# Editing a minibinder against a peptidase

The starting design is a 73-residue minibinder that lays an extended, largely looped segment across its target, a peptidase, and rests helices against the surface alongside.

Target sequence, which may be one domain of the enzyme: MNTEHKYFTLEELTKSETALSYSIDNTPPERFVPNLHRLMDYLDLIREAYGKPIRVSSGYRCPHLNALVGGSSSSQHKQGLAADLIVPDMELLMAVIRKLGGFDQLIDERPKGRGRWVHVSIAPEGGKPRGKVMRYDGRHYVIIG

Starting design: QNEVLTPREADERGIDISGFAVSLLELYKQVRSGELSREVLEYIIENQEAFDEARADGATNDEVIEMAKERMQ

Modelled complex:
């Protein structure tokens, strides 16, 4: 398992202003730390292909934090398998990740009143990536790939 | 033609949705104000899967609270 990453750190993937504001301990259980290292390896590839800084707005979410922010009960954030990414050029980021491949789910998130981000996830270790690409427009999910 | 899904349909397909209608932040505020018991909120958080379909269908906070209370009995 690789524990050294070029652009991302475990602290960055577990930091949450919401968790801090509500006094929620967002420390990942030891069993999910390997997932976060695999995720960071993948995020390094994205960062190199994108060529510019990428902000992680959400990485690991403990069950309490996930429920609080309205995430799915089965969210891959709860296992350290997903990250929400924010950059100035979201269209370029989406295109870069689609070309790179190897992701489980890729969602162009465009909710009204909550900002915009790209959600990307990887399969569990030993699992086959599903390669699903979607866009959320604030009302519906559109399958785009 | 791209397939278009409601949040409920997307959830049924295992898509990691983030657009549920029910925000637990308001329930948390009700617990802090004493209007809602902490036990009910904790039950909802611990049993989130049981409420996902109702949340994806647009269940109100009151509806989710009532579902939780019934399941706790």
């Amino acid at each position: 398992m690789n524990t050294e990453h070029k652009y991302f750190t475990l602290e960055e993937l577990t930091k949450s202003e919401t968790a801090l504001s509500y006094s929620i301990d967002n420390t990942p259980p030891e069993r999910f730390v390997p997932n976060l290292h695999r995720l960071m390896d993948y995020l390094d590839l994205i960062r190199e292909a994108y060529g510019k800084p990428i902000r992680v707005s959400s990485g690991y979410r403990c069950p309490h934090l996930n429920a609080l922010v309205g995430g799915s009960s089965s969210s891959q954030h709860k296992q350290g398998l997903a990250a929400d990414l924010i950059v100035p050029d979201m269209e370029l980021l989406m295109a870069v990740i689609r070309k790179l491949g190897g992701f489980d789910q890729l969602i162009d998130e465009r909710p009204k009143g909550r900002g915009r981000w790209v959600h990307v996830s990887i399969a569990p270790e030993g699992g086959k990536p599903r390669g699903k690409v979607m866009r959320y427009d604030g009302r519906h999910y559109v399958i785009i790939g | 033609q791209n397939e278009v899904l409601t949040p409920r349909e997307a959830d049924e397909r295992g898509i990691d949705i983030s657009g549920f209608a029910v925000s637990l932040l308001e329930l948390y505020k009700q617990v802090r104000s004493g209007e809602l018991s902490r036990e009910v909120l904790e039950y909802i958080i611990e049993n989130q899967e049981a409420f996902d379909e109702a949340r994806a269908d647009g269940a109100t906070n009151d509806e989710v609270i009532e579902m939780a209370k019934e399941r706790m009995q």

The binder's Glu3 and Leu5 pair backbone to backbone with a target strand at Ile143 and Tyr141, and its Ala10, Ile15 and Ile17 gather around that tyrosine. In the central loop, binder Asp16 hydrogen-bonds to target Ser75, and binder Ser18 to target Glu109. The binder's second helix lies against the target's Tyr22, Ala67 and Leu68.

Every structure and effect described here is predicted by computation, not measured.

## 1. G19H

How would you describe the predicted impact of G19H on binding?

Negligible, most likely. Gly19, in the binder's central loop, only brushes the target. Histidine reaches the target's Pro111, Trp117 and Tyr136 and hydrogen-bonds to its Glu109, but binder Ser18 loses its own bond to that glutamate. The trade may offset the added contact, and the edit is not kept.

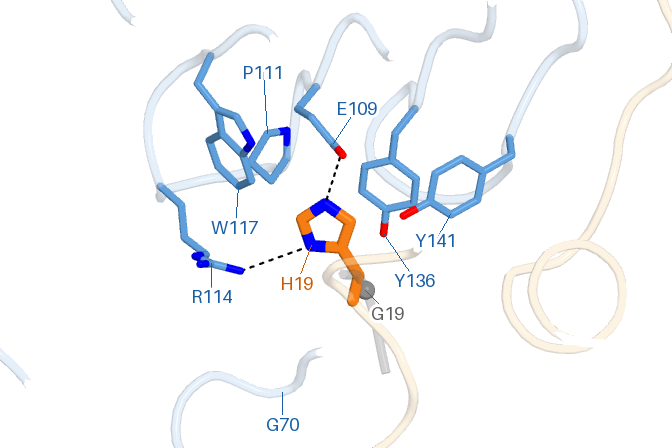
G19H, with the old residue in gray, the new side chain in orange, and target residues including Glu109, Pro111, Trp117 and Tyr136 in blue. The close-ups each come from a single predicted structure, whose polar contacts are dashed; the text follows the consensus of the predictions, so the two can differ.

## 2. S23N

Would S23N be a gain or a loss for predicted binding to the target?

A gain. Binder position 23 sits in the loop just before the second helix, and neither serine nor asparagine makes a consistent contact with the target here, so the contacts leave the result unexplained. This variant becomes the best design so far.

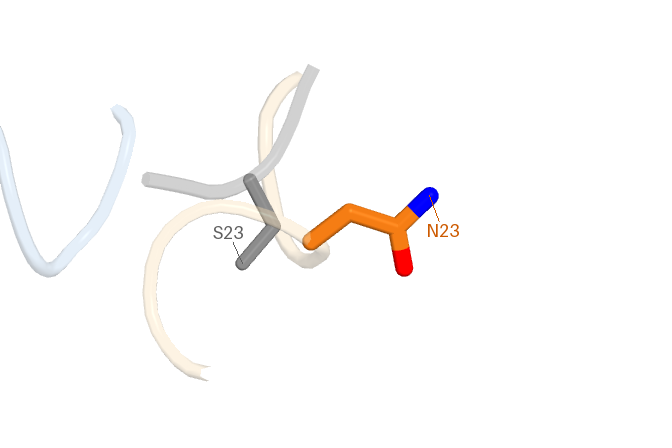
S23N, with no target residue near enough to be drawn.

## 3. A10K

Is it true that A10K would leave modelled binding unaffected?

No, binding is predicted to drop sharply. Ala10, in the binder's first helix, rests against target Tyr141, and with lysine there the binder can no longer be placed reliably on the target. A long, charged side chain probably does not fit a space suited to a methyl group. Ala10 stays.

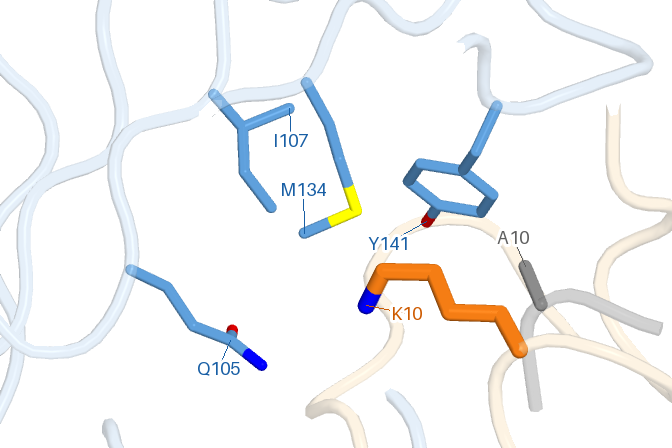
A10K beside target Gln105, Ile107, Met134 and Tyr141.

## 4. G19H with Asn23 present

With S23N in place, is the G19H variant expected to bind the target worse?

No, the prediction is better. Where glycine only grazes target Gly70, histidine again meets the target's Pro111, Trp117 and Tyr136 and takes over the bond to Glu109 from binder Ser18. This time its backbone also bonds to target Tyr141. A flat ring with a polar nitrogen plausibly suits this mix of rings and an acid.

Elsewhere, binder Glu26 gains a salt bridge to target Arg114 and binder Thr6 meets target His140, while a few other contacts lapse. The same edit can thus fare differently after a nearby change, though how Asn23 matters is unclear. His19 is carried forward.

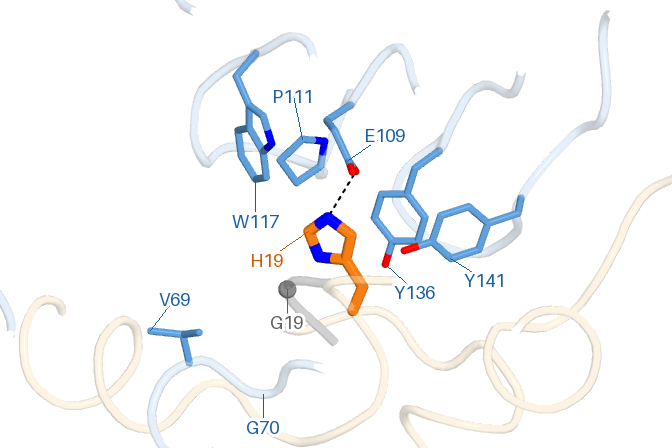
G19H among target Gly70, Glu109, Pro111, Trp117, Tyr136 and Tyr141.

## 5. A10I

What impact is A10I predicted to have on binding?

Strongly negative, most likely. Replacing the binder alanine that touches target Tyr141 again leaves no dependable arrangement of the complex. Isoleucine is uncharged, so bulk, which it shares with lysine, looks like the common problem. The edit is dropped.

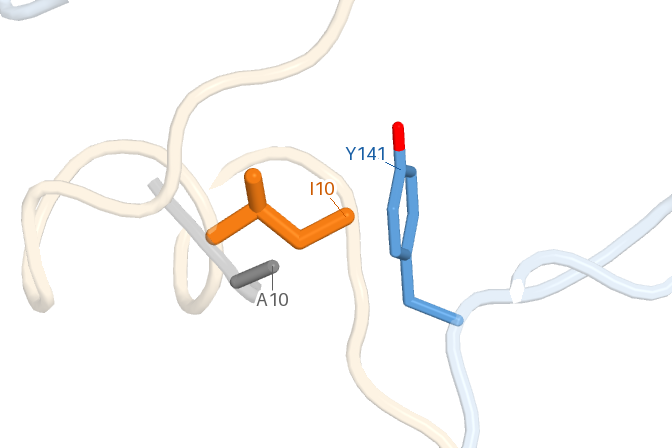
A10I next to target Tyr141.

## 6. V22A

Would V22A count as a gain or a loss for computed binding?

A loss. Val22, in the binder's central loop, lightly touches target Leu68 and Gly70, whereas alanine holds no lasting contact. Some contacts appear elsewhere, but the backbone bonds from binder His19 to target Tyr141 and from binder Phe20 to target Gly70 disappear. Valine may help shape the loop, and it is retained.

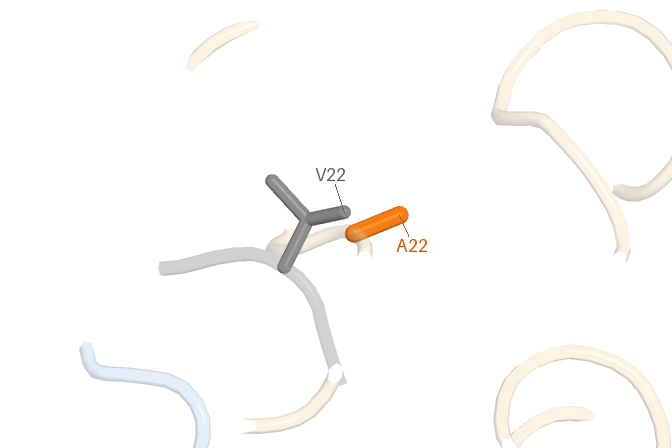
V22A, with no target residue within drawing distance.

## 7. S18L

Would S18L leave predicted binding to the target unaffected?

No, it would drop. Binder Ser18 bonds through its backbone to target Tyr141, and leucine keeps that bond while adding contact with target Trp117. However, the binder shifts, forming some new contacts and giving up others with the target's His140, Arg130 and Gln76. Making room for leucine in this loop may cost more than the added nonpolar contact returns. Ser18 stays.

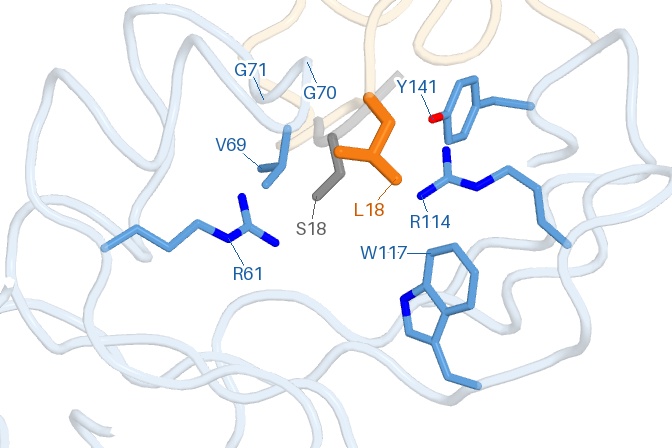
S18L with nearby target residues, including Gly70, Arg114, Trp117 and Tyr141.

## 8. Y28K

Is the Y28K variant predicted to bind the target worse?

No, better. Tyr28, on the binder's second helix, only skims target Tyr22, whereas lysine settles against it, perhaps because its flexible chain can lie along the ring. Binder Leu25 also gains a backbone bond to target Leu68, and binder His19 comes to rest against target Tyr141. Lys28 joins the best design so far.

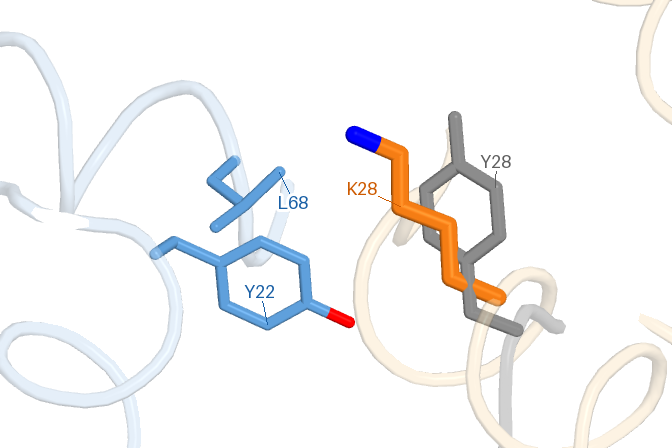
Y28K beside target Tyr22 and Leu68.

## 9. H19G and A21S

How would you describe the expected impact of H19G and A21S together on binding?

Negative, most likely. Returning binder position 19 to glycine removes the ring's contacts with target Pro111, Trp117, Tyr136 and Tyr141, and the bond to target Glu109 passes back to binder Ser18. In the same loop, Ser21 keeps alanine's backbone bond to target Gly70 and adds one from its hydroxyl. Losing histidine is a plausible cause, but A21S is not tested alone, so the blame cannot be assigned. Neither edit is kept.

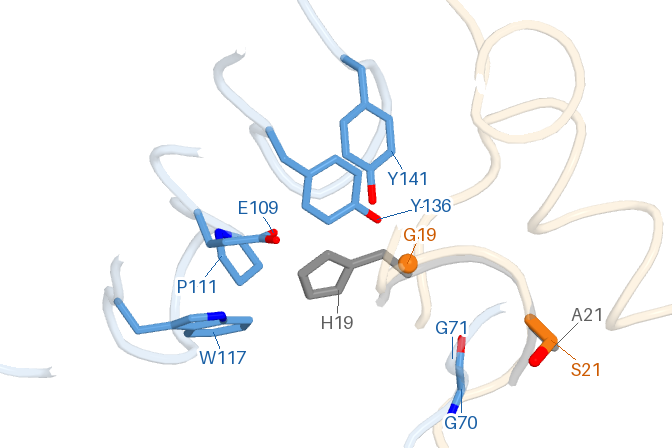
H19G and A21S with target Gly70, Glu109, Pro111, Trp117, Tyr136 and Tyr141.

## 10. H19R

Would H19R be a gain or a loss for modelled binding?

A large loss. Arginine still touches target Trp117 and Tyr136, but lacks histidine's bond to Glu109 and its contacts with Pro111 and Tyr141. Binder Ser18 also loses its backbone bond to that last tyrosine. Although arginine could in principle pair with glutamate, this site appears to depend more on shape and reach than on opposite charge. His19 remains.

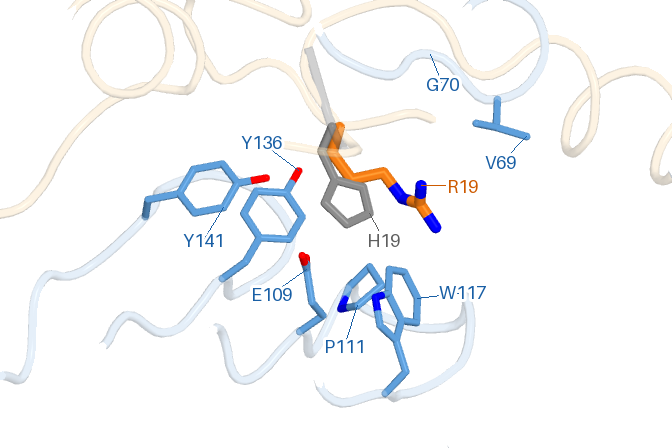
H19R among target Glu109, Pro111, Trp117, Tyr136 and Tyr141.

## 11. I17V and D62E

Is it true that I17V with D62E would leave computed binding unaffected?

No, binding is predicted to rise. In the binder's central loop, the smaller Val17 keeps the backbone bond to target Ser72 and the contact with target Tyr141, though it no longer leans on the serine. On the binder's fourth helix, Asp62 forms a salt bridge with target Arg114, while Glu62 has no stable partner on the target.

Binder Ile15 now reaches target Tyr141 as binder His19 lets go of it, and the binder's Gly14 and Asp16 gain contacts with target Gln105 and His119, respectively. The loop may be seated better, but neither edit can be credited alone. Both are carried forward.

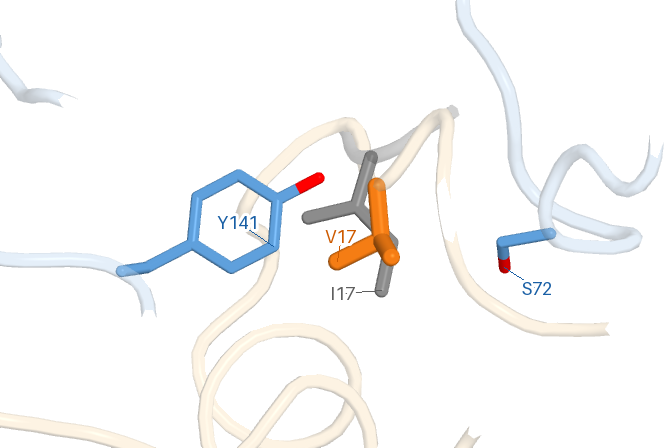
I17V beside target Ser72 and Tyr141.

## 12. L24A

Is the L24A variant expected to bind the target worse?

Yes, the prediction is far worse. Leu24, early in the binder's second helix, makes a backbone bond to target Leu68 that alanine does not hold. More distant contacts with the target's Ser74, Gln76 and Arg130 vanish too. Since alanine has the same backbone groups, the leucine side chain probably helps position this helix and the adjoining loop. Leu24 stays.

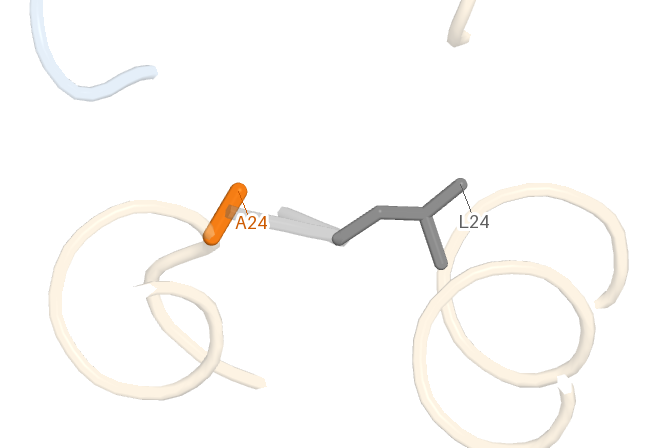
L24A, with the old binder laid onto the new pose and no target residue close enough to draw.

## 13. L5I and L25F

What impact are L5I and L25F together predicted to have on binding?

Negligible, most likely. Near the binder's N-terminus, Ile5 preserves the backbone pairing with target Tyr141 but loses leucine's contact with target Ile143. On the second helix, Phe25 touches target Thr18 and Tyr22 as leucine does, and adds contact and a backbone bond with target Leu68. The effects may cancel, or both may be small. The best design so far is unchanged.

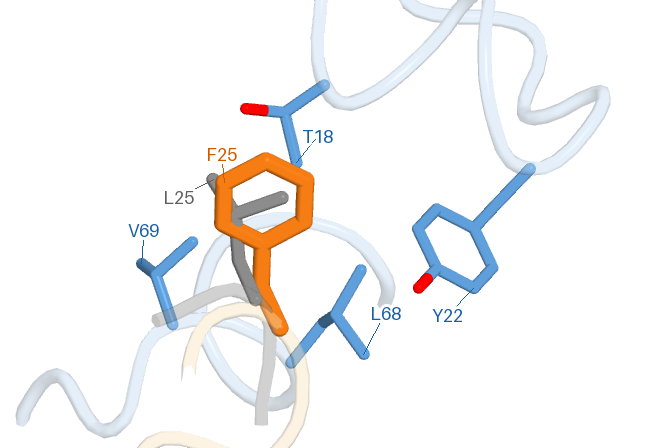
L25F with target Thr18, Tyr22, Leu68 and Val69.

## 14. V17R

Would V17R be a gain or a loss for predicted binding?

A large loss. Binder Val17 sits against target Tyr141 while its backbone bonds to target Ser72, and with arginine no trustworthy placement emerges. Isoleucine and valine both fit here, which suggests a snug site for nonpolar side chains that cannot take a long, charged one. The edit is discarded.

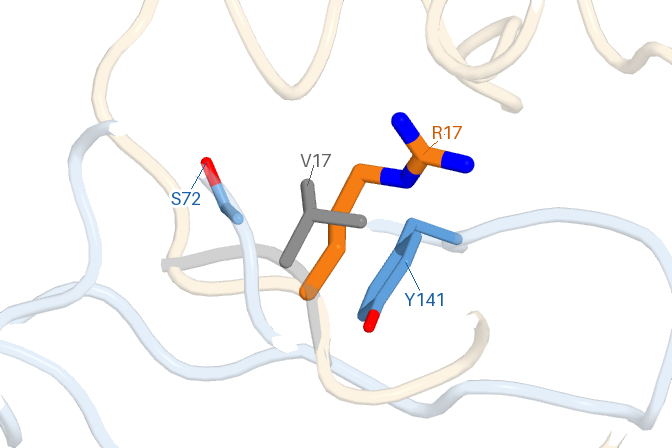
V17R next to target Ser72 and Tyr141.

## 15. N2L

Is it true that N2L would leave modelled binding unaffected?

Yes, essentially unaffected. Binder Asn2 touches target Val142 and Ile143, while leucine touches only Val142. Elsewhere, a salt bridge forms between binder Glu26 and target Arg114. This end of the chain may rely mostly on its neighbours' backbone pairing. The edit is not carried forward.

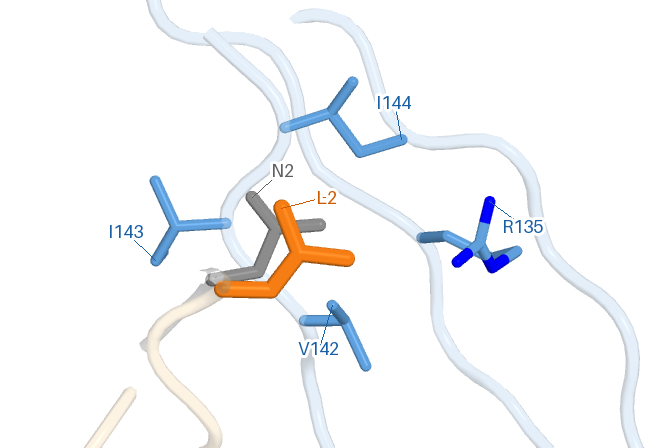
N2L near target Arg135, Val142, Ile143 and Ile144.

## 16. N23I

Is the N23I variant predicted to bind the target worse?

Yes, much worse. In the best design so far, binder Asn23 both touches target Val69 and hydrogen-bonds to its backbone. Isoleucine keeps the touch, but its side chain cannot form the bond. That may explain the drop, although asparagine was favored over serine before the bond appeared, so it may also support the loop's shape. Asn23 stays.

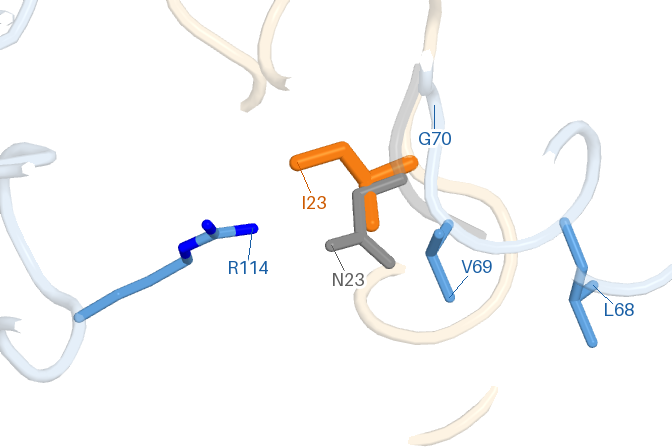
N23I with target Leu68, Val69, Gly70 and Arg114.

## The overall best design

The best design comes from variant 11 and carries I17V, G19H, S23N, Y28K and D62E. It is predicted to bind far better than the starting design, and its interface is modelled with confidence.

Final design: QNEVLTPREADERGIDVSHFAVNLLELKKQVRSGELSREVLEYIIENQEAFDEARADGATNEEVIEMAKERMQ

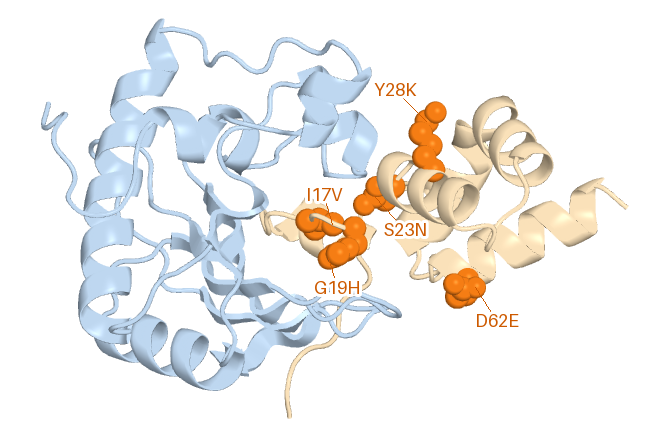
The whole final complex, with the target in pale blue, the binder in pale orange and the side chains that differ from the start as orange spheres.

## What does this target want from a binder?

The predictions favor a binder that follows the target's exposed backbone. Binder Glu3 and Leu5 pair with the target strand at Ile143 and Tyr141, while binder Val17, Phe20, Ala21 and Leu24 bond along target Ser72, Gly70 and Leu68. Binder Asp16, never edited, adds hydrogen bonds to target Ser75 and His119.

Around target Tyr141, they favor a small alanine at binder position 10 and a compact nonpolar residue at 17. With asparagine at 23, histidine is preferred at 19, where it reaches both target Glu109 and the nearby rings. Serine at 18 does better than leucine, and lysine at 28 does better than tyrosine against target Tyr22. Binder positions 2, 5 and 25 tolerate the edits tried.

The predictions argue against bulk at binder position 10, arginine at 17 or 19, and isoleucine at 23. They also discourage trimming the binder's Val22 or Leu24 to alanine, since a side chain with little direct contact may still hold the binding surface in shape.